Mutational analysis of a minibinder against carbon monoxide dehydrogenase

The target is carbon monoxide dehydrogenase from Alphaproteobacteria, possibly a single domain of it.

Target sequence: MAFKMDGESVLPAGRETVWANLNDPETLKACIPGCQELEQKENGGFSAVVKVKIGPVSATFKGSVDLTDLDPPSGYRIVGQGEGGAAGFARGGATVGLIEQEDGTLLRYDVDAVIGGRLAQLGGRLVNGVAKKLADEFFAKFAQLIEERHGTASV

Starting binder sequence: EDKEIIPKIEKKDGKPYTLTVYYYGKGATMRDALKAAYRFIRDNPQYKDNVIIEFDPPDLDGNFELKPLKSYEEFEDFLKEVFSDEELEELN

Structure prediction before any mutation:
Amino acid sequence: MAFKMDGESVLPAGRETVWANLNDPETLKACIPGCQELEQKENGGFSAVVKVKIGPVSATFKGSVDLTDLDPPSGYRIVGQGEGGAAGFARGGATVGLIEQEDGTLLRYDVDAVIGGRLAQLGGRLVNGVAKKLADEFFAKFAQLIEERHGTASV
Amino acid sequence: EDKEIIPKIEKKDGKPYTLTVYYYGKGATMRDALKAAYRFIRDNPQYKDNVIIEFDPPDLDGNFELKPLKSYEEFEDFLKEVFSDEELEELN
Repeated sequence: MAFKMDGESVLPAGRETVWANLNDPETLKACIPGCQELEQKENGGFSAVVKVKIGPVSATFKGSVDLTDLDPPSGYRIVGQGEGGAAGFARGGATVGLIEQEDGTLLRYDVDAVIGGRLAQLGGRLVNGVAKKLADEFFAKFAQLIEERHGTASV
Repeated sequence: EDKEIIPKIEKKDGKPYTLTVYYYGKGATMRDALKAAYRFIRDNPQYKDNVIIEFDPPDLDGNFELKPLKSYEEFEDFLKEVFSDEELEELN
């Protein structure tokens, strides 16, 4: 199943602070819903174990991503895959851009992936709803942590 | 090999009815099993207020689990995440 999603989030810090936290494994582990394990790889990418819960459904994925097209502090691309046996697989990437604003950073993202397995068999409506919920929860927590660690930026 | 979707209702003393939807064979999906559960309860509304709904197999390899839905309300809430209003109407 082909999957596309885009969105944006306004973050309460300058681009350099946002960039640094997006590349911090402790921050990512804290912000990714259901993240059980997360490690930074030697090449600067990440590997993780994530358990997704959607009502009565529980699915566990192991995945690995690499970061490409690095243009600090403005943007990068994520490329990777996840595997969860019967739960399915995901393969693809995301493009992330950071845009300086008066009081922080506008983050824009664009996801393109292929998703298969039992979650995909439930249909695109469920997959889209889960993905949006996971993204919204990530950025809500991410913004909270940035504010706690660095305070509200006056840029 | 052949796709099978088989709803079966049981009552245990002191407990709600249990609707188990068995789904197996080539091309059988959990989405099909959800449709079968919905149609079964639509056609047998006497169970609606006192039913647990479950699916077999619930877990294939430890990476995917579908837990029993403890009420029709939980089942309906999940159906709305899986199916649009138009898709649900087409099942009627």

All structures and binding outcomes below are computational predictions, and none has been measured.

Design 1. Consider Leu69Glu in the binder. Relative to the baseline, here the starting sequence, predicted affinity is sharply lowered. Leu69 lies in a loop and packs against target Pro56, whereas the mutant has no reliably modelled binding mode. A carboxylate is probably a poor partner for the nonpolar proline ring.

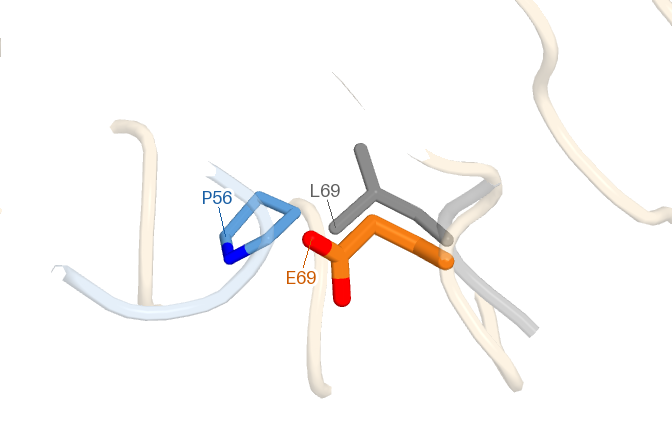
Leu69Glu overlaid on the baseline pose near target Pro56, with the old side chain gray, the new one orange and target residues blue. Here and below, any dashes link polar atoms that lie close in one sampled model; some don't hold up in repeat predictions, and the text doesn't count them.

Design 2. As a result of Leu69Tyr, much predicted affinity is lost. The complex again becomes uncertain. Tyrosine can stack on proline, so the old contact with target Pro56 does not explain this alone; the larger ring or its hydroxyl may fit poorly.

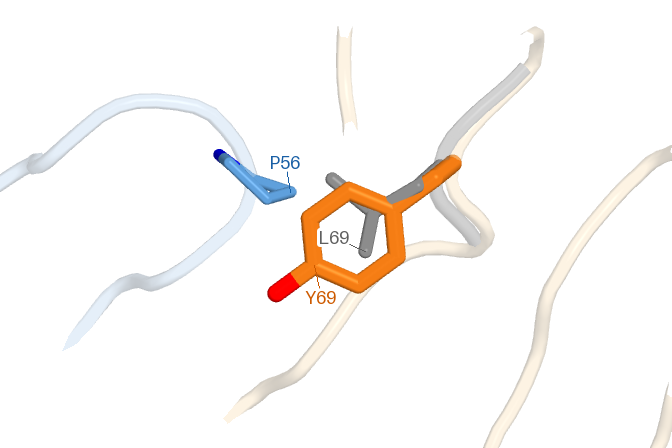
Leu69Tyr beside target Pro56.

Design 3. In silico, the affinity of Phe78Glu declines steeply relative to the baseline. Phe78, in the binder's second helix, rests on target Pro56 and Val57. Glutamate gives no dependable pose, plausibly because it puts a charge where an aromatic ring covered hydrophobic surface.

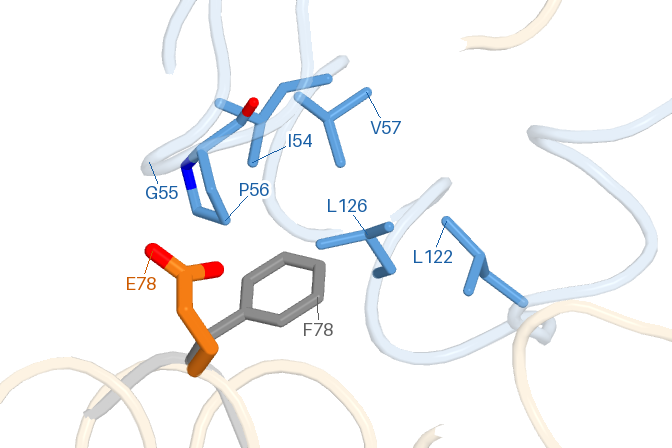
Phe78Glu overlaid on the baseline pose near target Pro56, Val57 and Leu126.

Design 4. After Leu69Arg + Phe83Leu + Ser84Ala, the binder is predicted to bind far more loosely. Its placement is unresolved. In the baseline, Leu69 meets target Pro56, while in a later loop the Phe83 backbone hydrogen-bonds to target Arg125 and Ser84 grazes it. Designs 1 and 2 make position 69 a suspect, but the three effects cannot be separated.

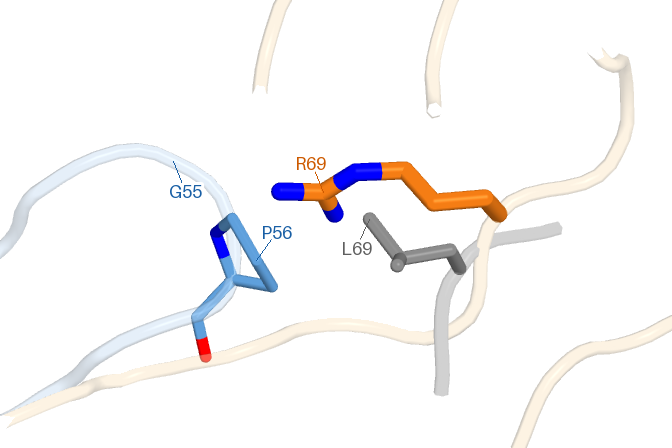
Leu69Arg overlaid on the baseline pose near target Gly55 and Pro56.

Design 5. Consider Thr29Lys + Arg31Glu + Leu60Ile. Predicted affinity is lowered relative to the baseline. Lys29 keeps the loop's contact with target Gln121 and adds Gly123. Arg31, in the first helix, packed on target Leu122 and bonded to its backbone; Glu31 bonds to the backbone from Leu122 to Leu126, except at Gly123, where it packs. Binder Met30 also gains contacts.

However, Ile60 only brushes target Arg118, whereas Leu60 packed against both it and Ala86. Binder Leu66, Phe78 and Lys80 lose contacts with target Pro56, Val57 and Arg125, respectively. These losses apparently outweigh the new hydrogen bonds.

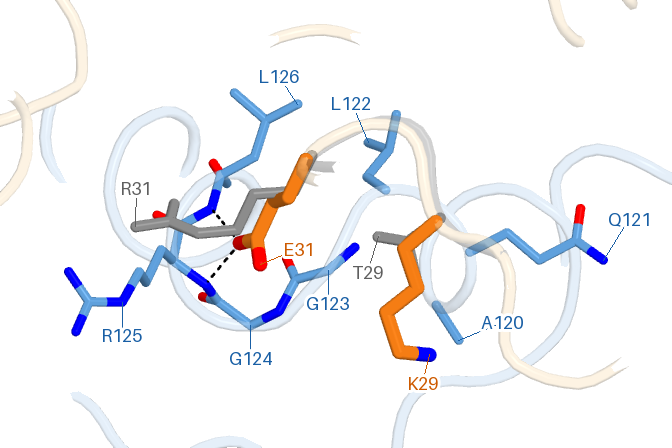
Arg31Glu and Thr29Lys near target Gln121 to Leu126, with the baseline binder overlaid on the new pose.

Design 6. As a result of Leu69Lys, computed affinity drops steeply. No credible complex emerges. With either charge and tyrosine all disfavored, the surface at target Pro56 seems to prefer a compact, nonpolar partner.

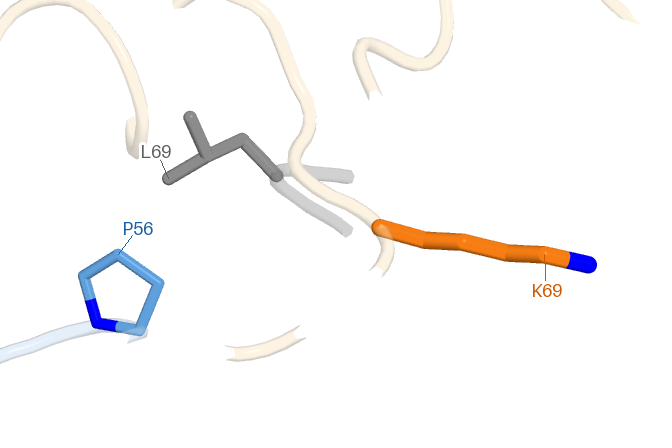
Leu69Lys overlaid on the baseline pose near target Pro56.

Design 7. In silico, the affinity of Thr29Ile + Asp61Asn + Val82Phe falls far below the baseline. The mutant cannot be placed with confidence. Originally, Thr29 touches target Gln121, loop residue Asp61 bonds to the target Ala86 backbone, and Val82 in the second helix packs on target Leu126. A weaker hydrogen bond or crowding by phenylalanine could contribute, but neither is tested alone.

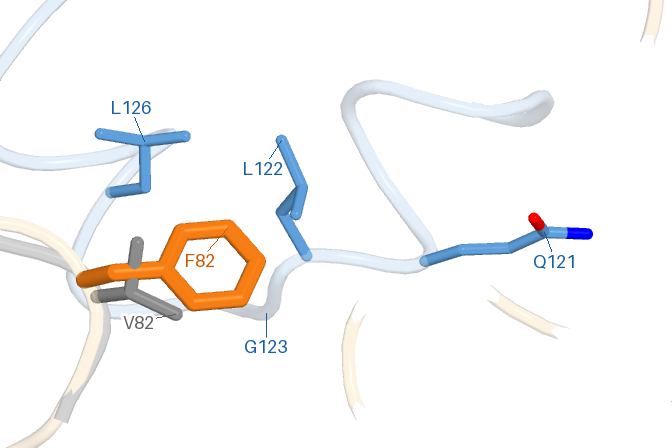
Val82Phe overlaid on the baseline pose near target Leu122 and Leu126.

Design 8. After Asn63Pro + Lys67Trp + Lys70Glu, the binder is predicted to bind tighter. All three are loop mutations. Pro63 preserves asparagine's backbone bond to target Thr60 and its packing on Gly84. Trp67 keeps the backbone bond to target Pro56 and adds packing on Lys53, whose aliphatic stem suits an indole ring. Position 70 makes no persistent contact before or after.

Elsewhere, binder Met30 gains target Pro56 and Val57, and the Asp59 backbone bonds to target Arg118, while Leu66 loses target Pro56 and Phe78 loses target Val57. Tryptophan is a plausible contributor, though not an isolated one. This design becomes the baseline.

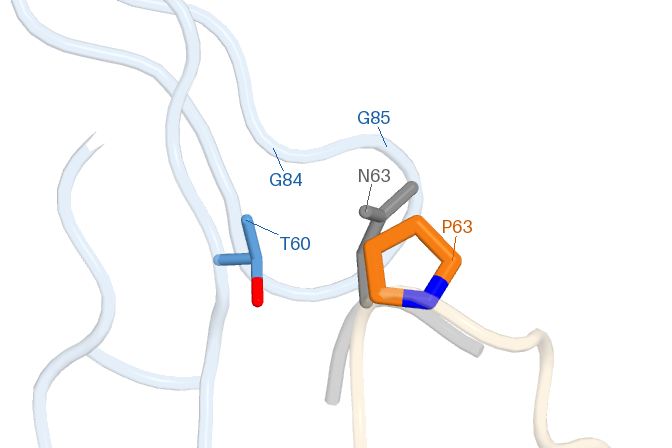
Asn63Pro beside target Thr60, Gly84 and Gly85.

Design 9. Consider Arg31Gln + Phe64Ile + Phe78His. Expected affinity is greatly lowered, and the binding mode is undefined. In the baseline, Arg31 engages target Leu122, Phe64 on the fourth strand packs against target Val57, Ala87 and Arg118, and Phe78 covers target Ile54, Gly55, Pro56 and Leu126. Exchanging both phenylalanines for smaller or more polar residues may remove too much hydrophobic packing.

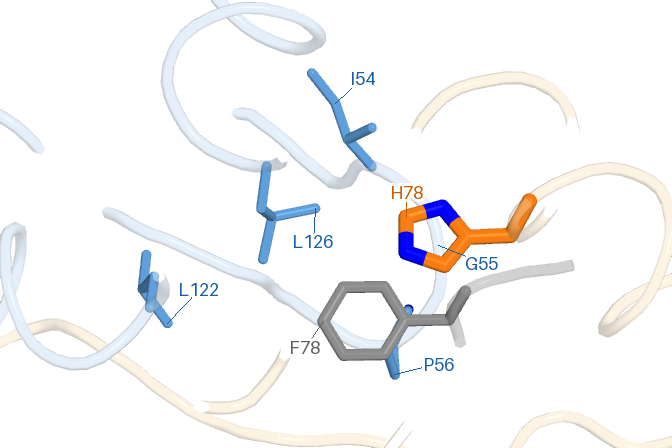
Phe78His near target Ile54, Pro56 and Leu126.

Design 10. As a result of Pro63Ser, predicted affinity is gained. Serine retains the backbone bond to target Thr60 and, where proline only packed on target Gly84, hydrogen-bonds to the backbone of Gly84 and Ala86. A small hydroxyl appears well matched to this glycine-rich stretch, where the main chain is accessible. Binder Glu65 also gains a salt bridge to target Lys51, while Asp59 loses its bond to target Arg118. Ser63 joins Trp67 and Glu70 in the baseline.

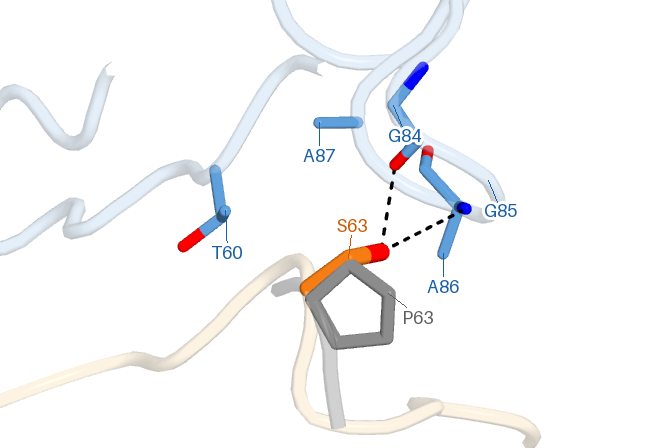
Pro63Ser beside target Thr60, Gly84 and Ala86.

Design 11. In silico, the affinity of Met30Trp declines markedly relative to the baseline. Met30, in the first helix, packs against target Val57 and Leu122. Tryptophan yields no trustworthy pose, suggesting that its rigid double ring is too large for this space.

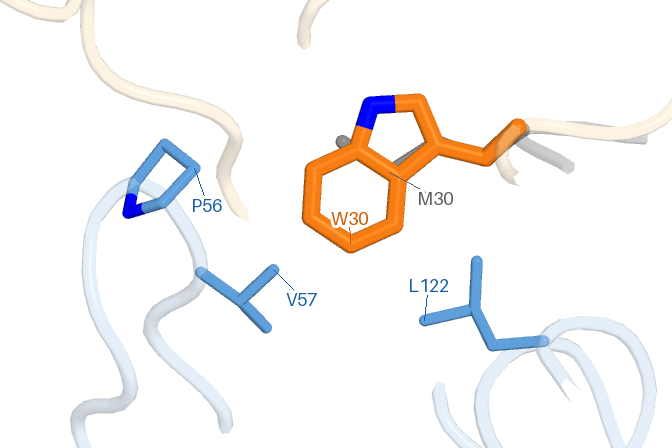
Met30Trp near target Pro56, Val57 and Leu122.

Design 12. After Met30Gln, the binder is expected to bind much more loosely. The pose is again indeterminate. Glutamine resembles methionine in size, so its polar amide is the likely difficulty beside target Val57 and Leu122.

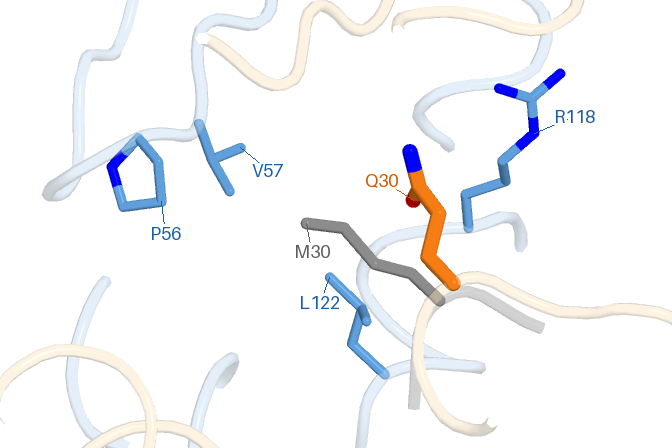
Met30Gln near target Val57, Arg118 and Leu122.

Design 13. Consider Phe64Tyr + Leu66Tyr + Glu81Asp. Modelled affinity is sharply lowered, with no well-defined complex. In the baseline, Phe64 lies among target Val57, Ala86, Ala87, Arg118 and Leu119, and its strand neighbor Leu66 also meets target Val57. Glu81, in the second helix, only skims the target. Added bulk and hydroxyls on the strand are the likelier cause, though this is untested.

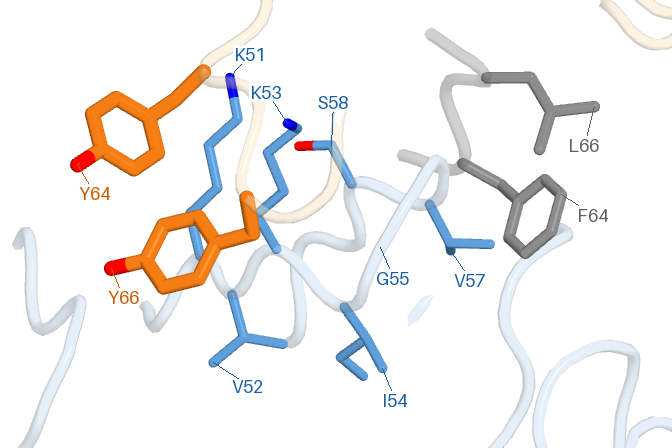
Phe64Tyr and Leu66Tyr overlaid on the baseline pose near target Lys53, Val57 and Ser58.

Design 14. As a result of Thr29His + Asp59Ile + Ser63Arg, a large amount of predicted affinity is lost. No convincing arrangement is found. Thr29 previously packed on target Gln121, and loop residue Asp59 lightly touched target Ala86 and Arg118. Arginine is probably too long to reproduce serine's bonds to target Gly84 and Ala86, but any of the three mutations may contribute.

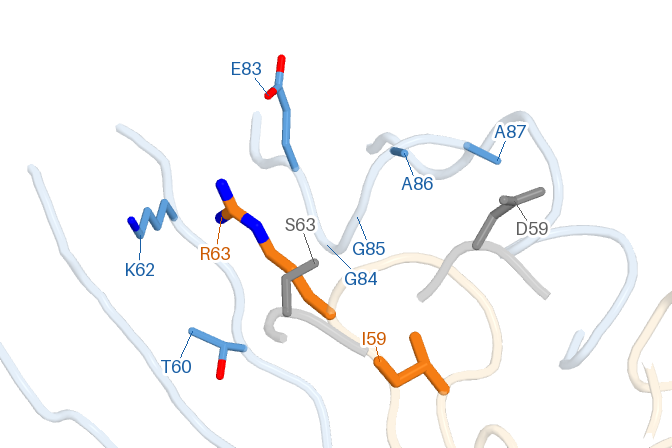
Ser63Arg and Asp59Ile near target Thr60, Gly84 and Ala86.

Design 15. In silico, the affinity of Ser63Pro + Trp67Glu + Leu69Phe falls well short of the baseline, a large decline. Pro63 keeps the bond to target Thr60 but trades serine's other hydrogen bonds for packing on target Gly84 and Phe89, reversing design 10. Glu67 retains tryptophan's partners and adds a bond to target Ser58, and Phe69 still meets target Pro56.

Binder Asp59 and Leu60 gain bonds to target Arg118 as Pro58 loses one, and Thr29 and Met30 lose target Gln121 and Val57, respectively. These mixed changes do not readily explain so large a drop.

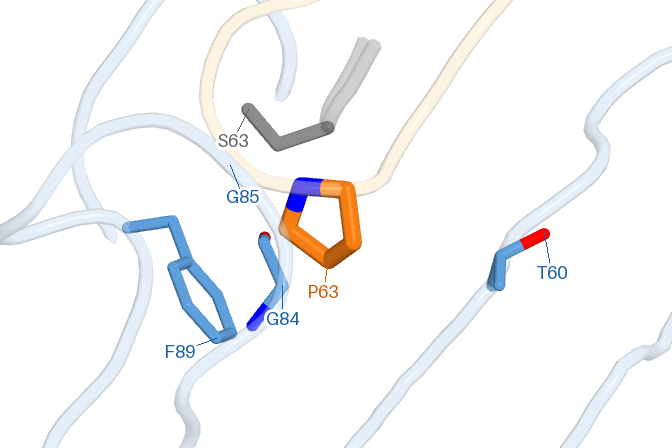
Ser63Pro near target Thr60, Gly84 and Phe89, with the baseline binder overlaid on the new pose.

Design 16. After Ser63Asp + Phe64Tyr + Val82Asp, predicted binding is far looser. The model settles on no reliable pose. Unlike serine, Asp63 cannot donate a side-chain hydrogen bond to the target backbone. Tyr64 brings a hydroxyl into a largely nonpolar site, and Asp82 replaces valine's packing on target Leu126 with a charge. Each is a plausible liability.

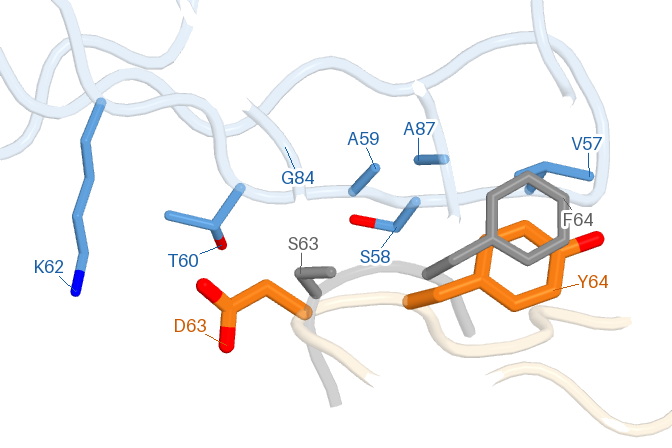
Phe64Tyr and Ser63Asp near target Val57, Thr60, Gly84 and Ala87.

Design 17. Consider Asp13Gly + Met30Phe + Trp67Ala. Predicted affinity is lowered relative to the baseline. Loop position 13 has no lasting target contact either way, and Phe30 keeps methionine's packing on target Val57 and Leu122. Ala67 holds on to target Pro56 but loses Lys53, and the salt bridge from binder Glu65 to target Lys51 disappears. New contacts from binder Asp59 to target Arg118 and Val82 to target Leu122 apparently do not compensate. The result is consistent with a useful role for Trp67, without proving it.

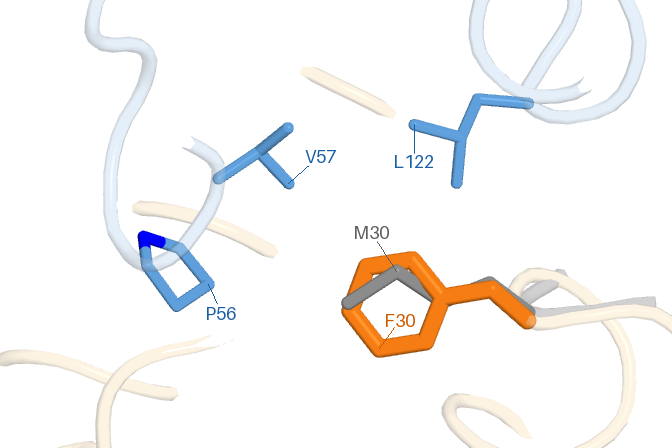
Met30Phe near target Pro56, Val57 and Leu122.

Design 10 ranks best overall. It differs from the start by Asn63Ser + Lys67Trp + Lys70Glu, has a confidently modelled interface and is predicted to bind far better than the starting binder.

Final binder sequence: EDKEIIPKIEKKDGKPYTLTVYYYGKGATMRDALKAAYRFIRDNPQYKDNVIIEFDPPDLDGSFELWPLESYEEFEDFLKEVFSDEELEELN

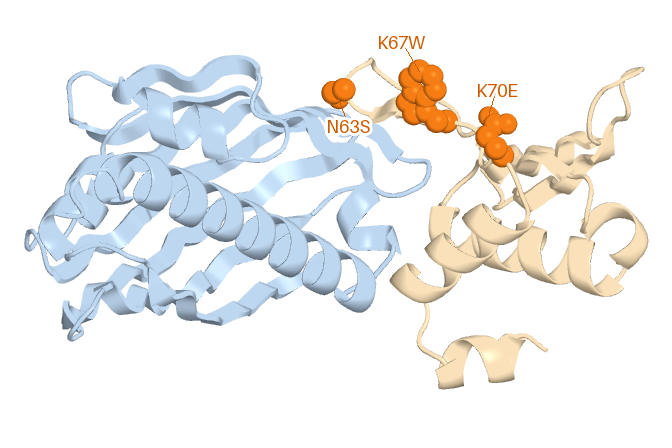
The final complex, with the target pale blue, the binder pale orange and side chains that differ from the start shown as orange spheres.

The predictions favor a binder that pairs its backbone with target Pro56, Ser58 and Thr60 through positions 67, 65 and 63, and covers the adjacent hydrophobic surface. Single mutations support methionine at 30 against target Val57 and Leu122, leucine at 69 against target Pro56, and phenylalanine at 78 against the target's Ile54 to Pro56 segment. They also favor serine over proline at 63, where a small hydroxyl reaches the backbone of target Gly84 and Ala86.

Less direct evidence favors keeping binder Phe64, Leu66 and Val82 for nonpolar packing, Trp67 against target Lys53, and Glu65 opposite target Lys51. The predictions disfavor charged or polar side chains at the hydrophobic positions, tryptophan at 30 and tyrosine at 69, and they do not reward extra hydrogen bonds gained at the expense of existing packing.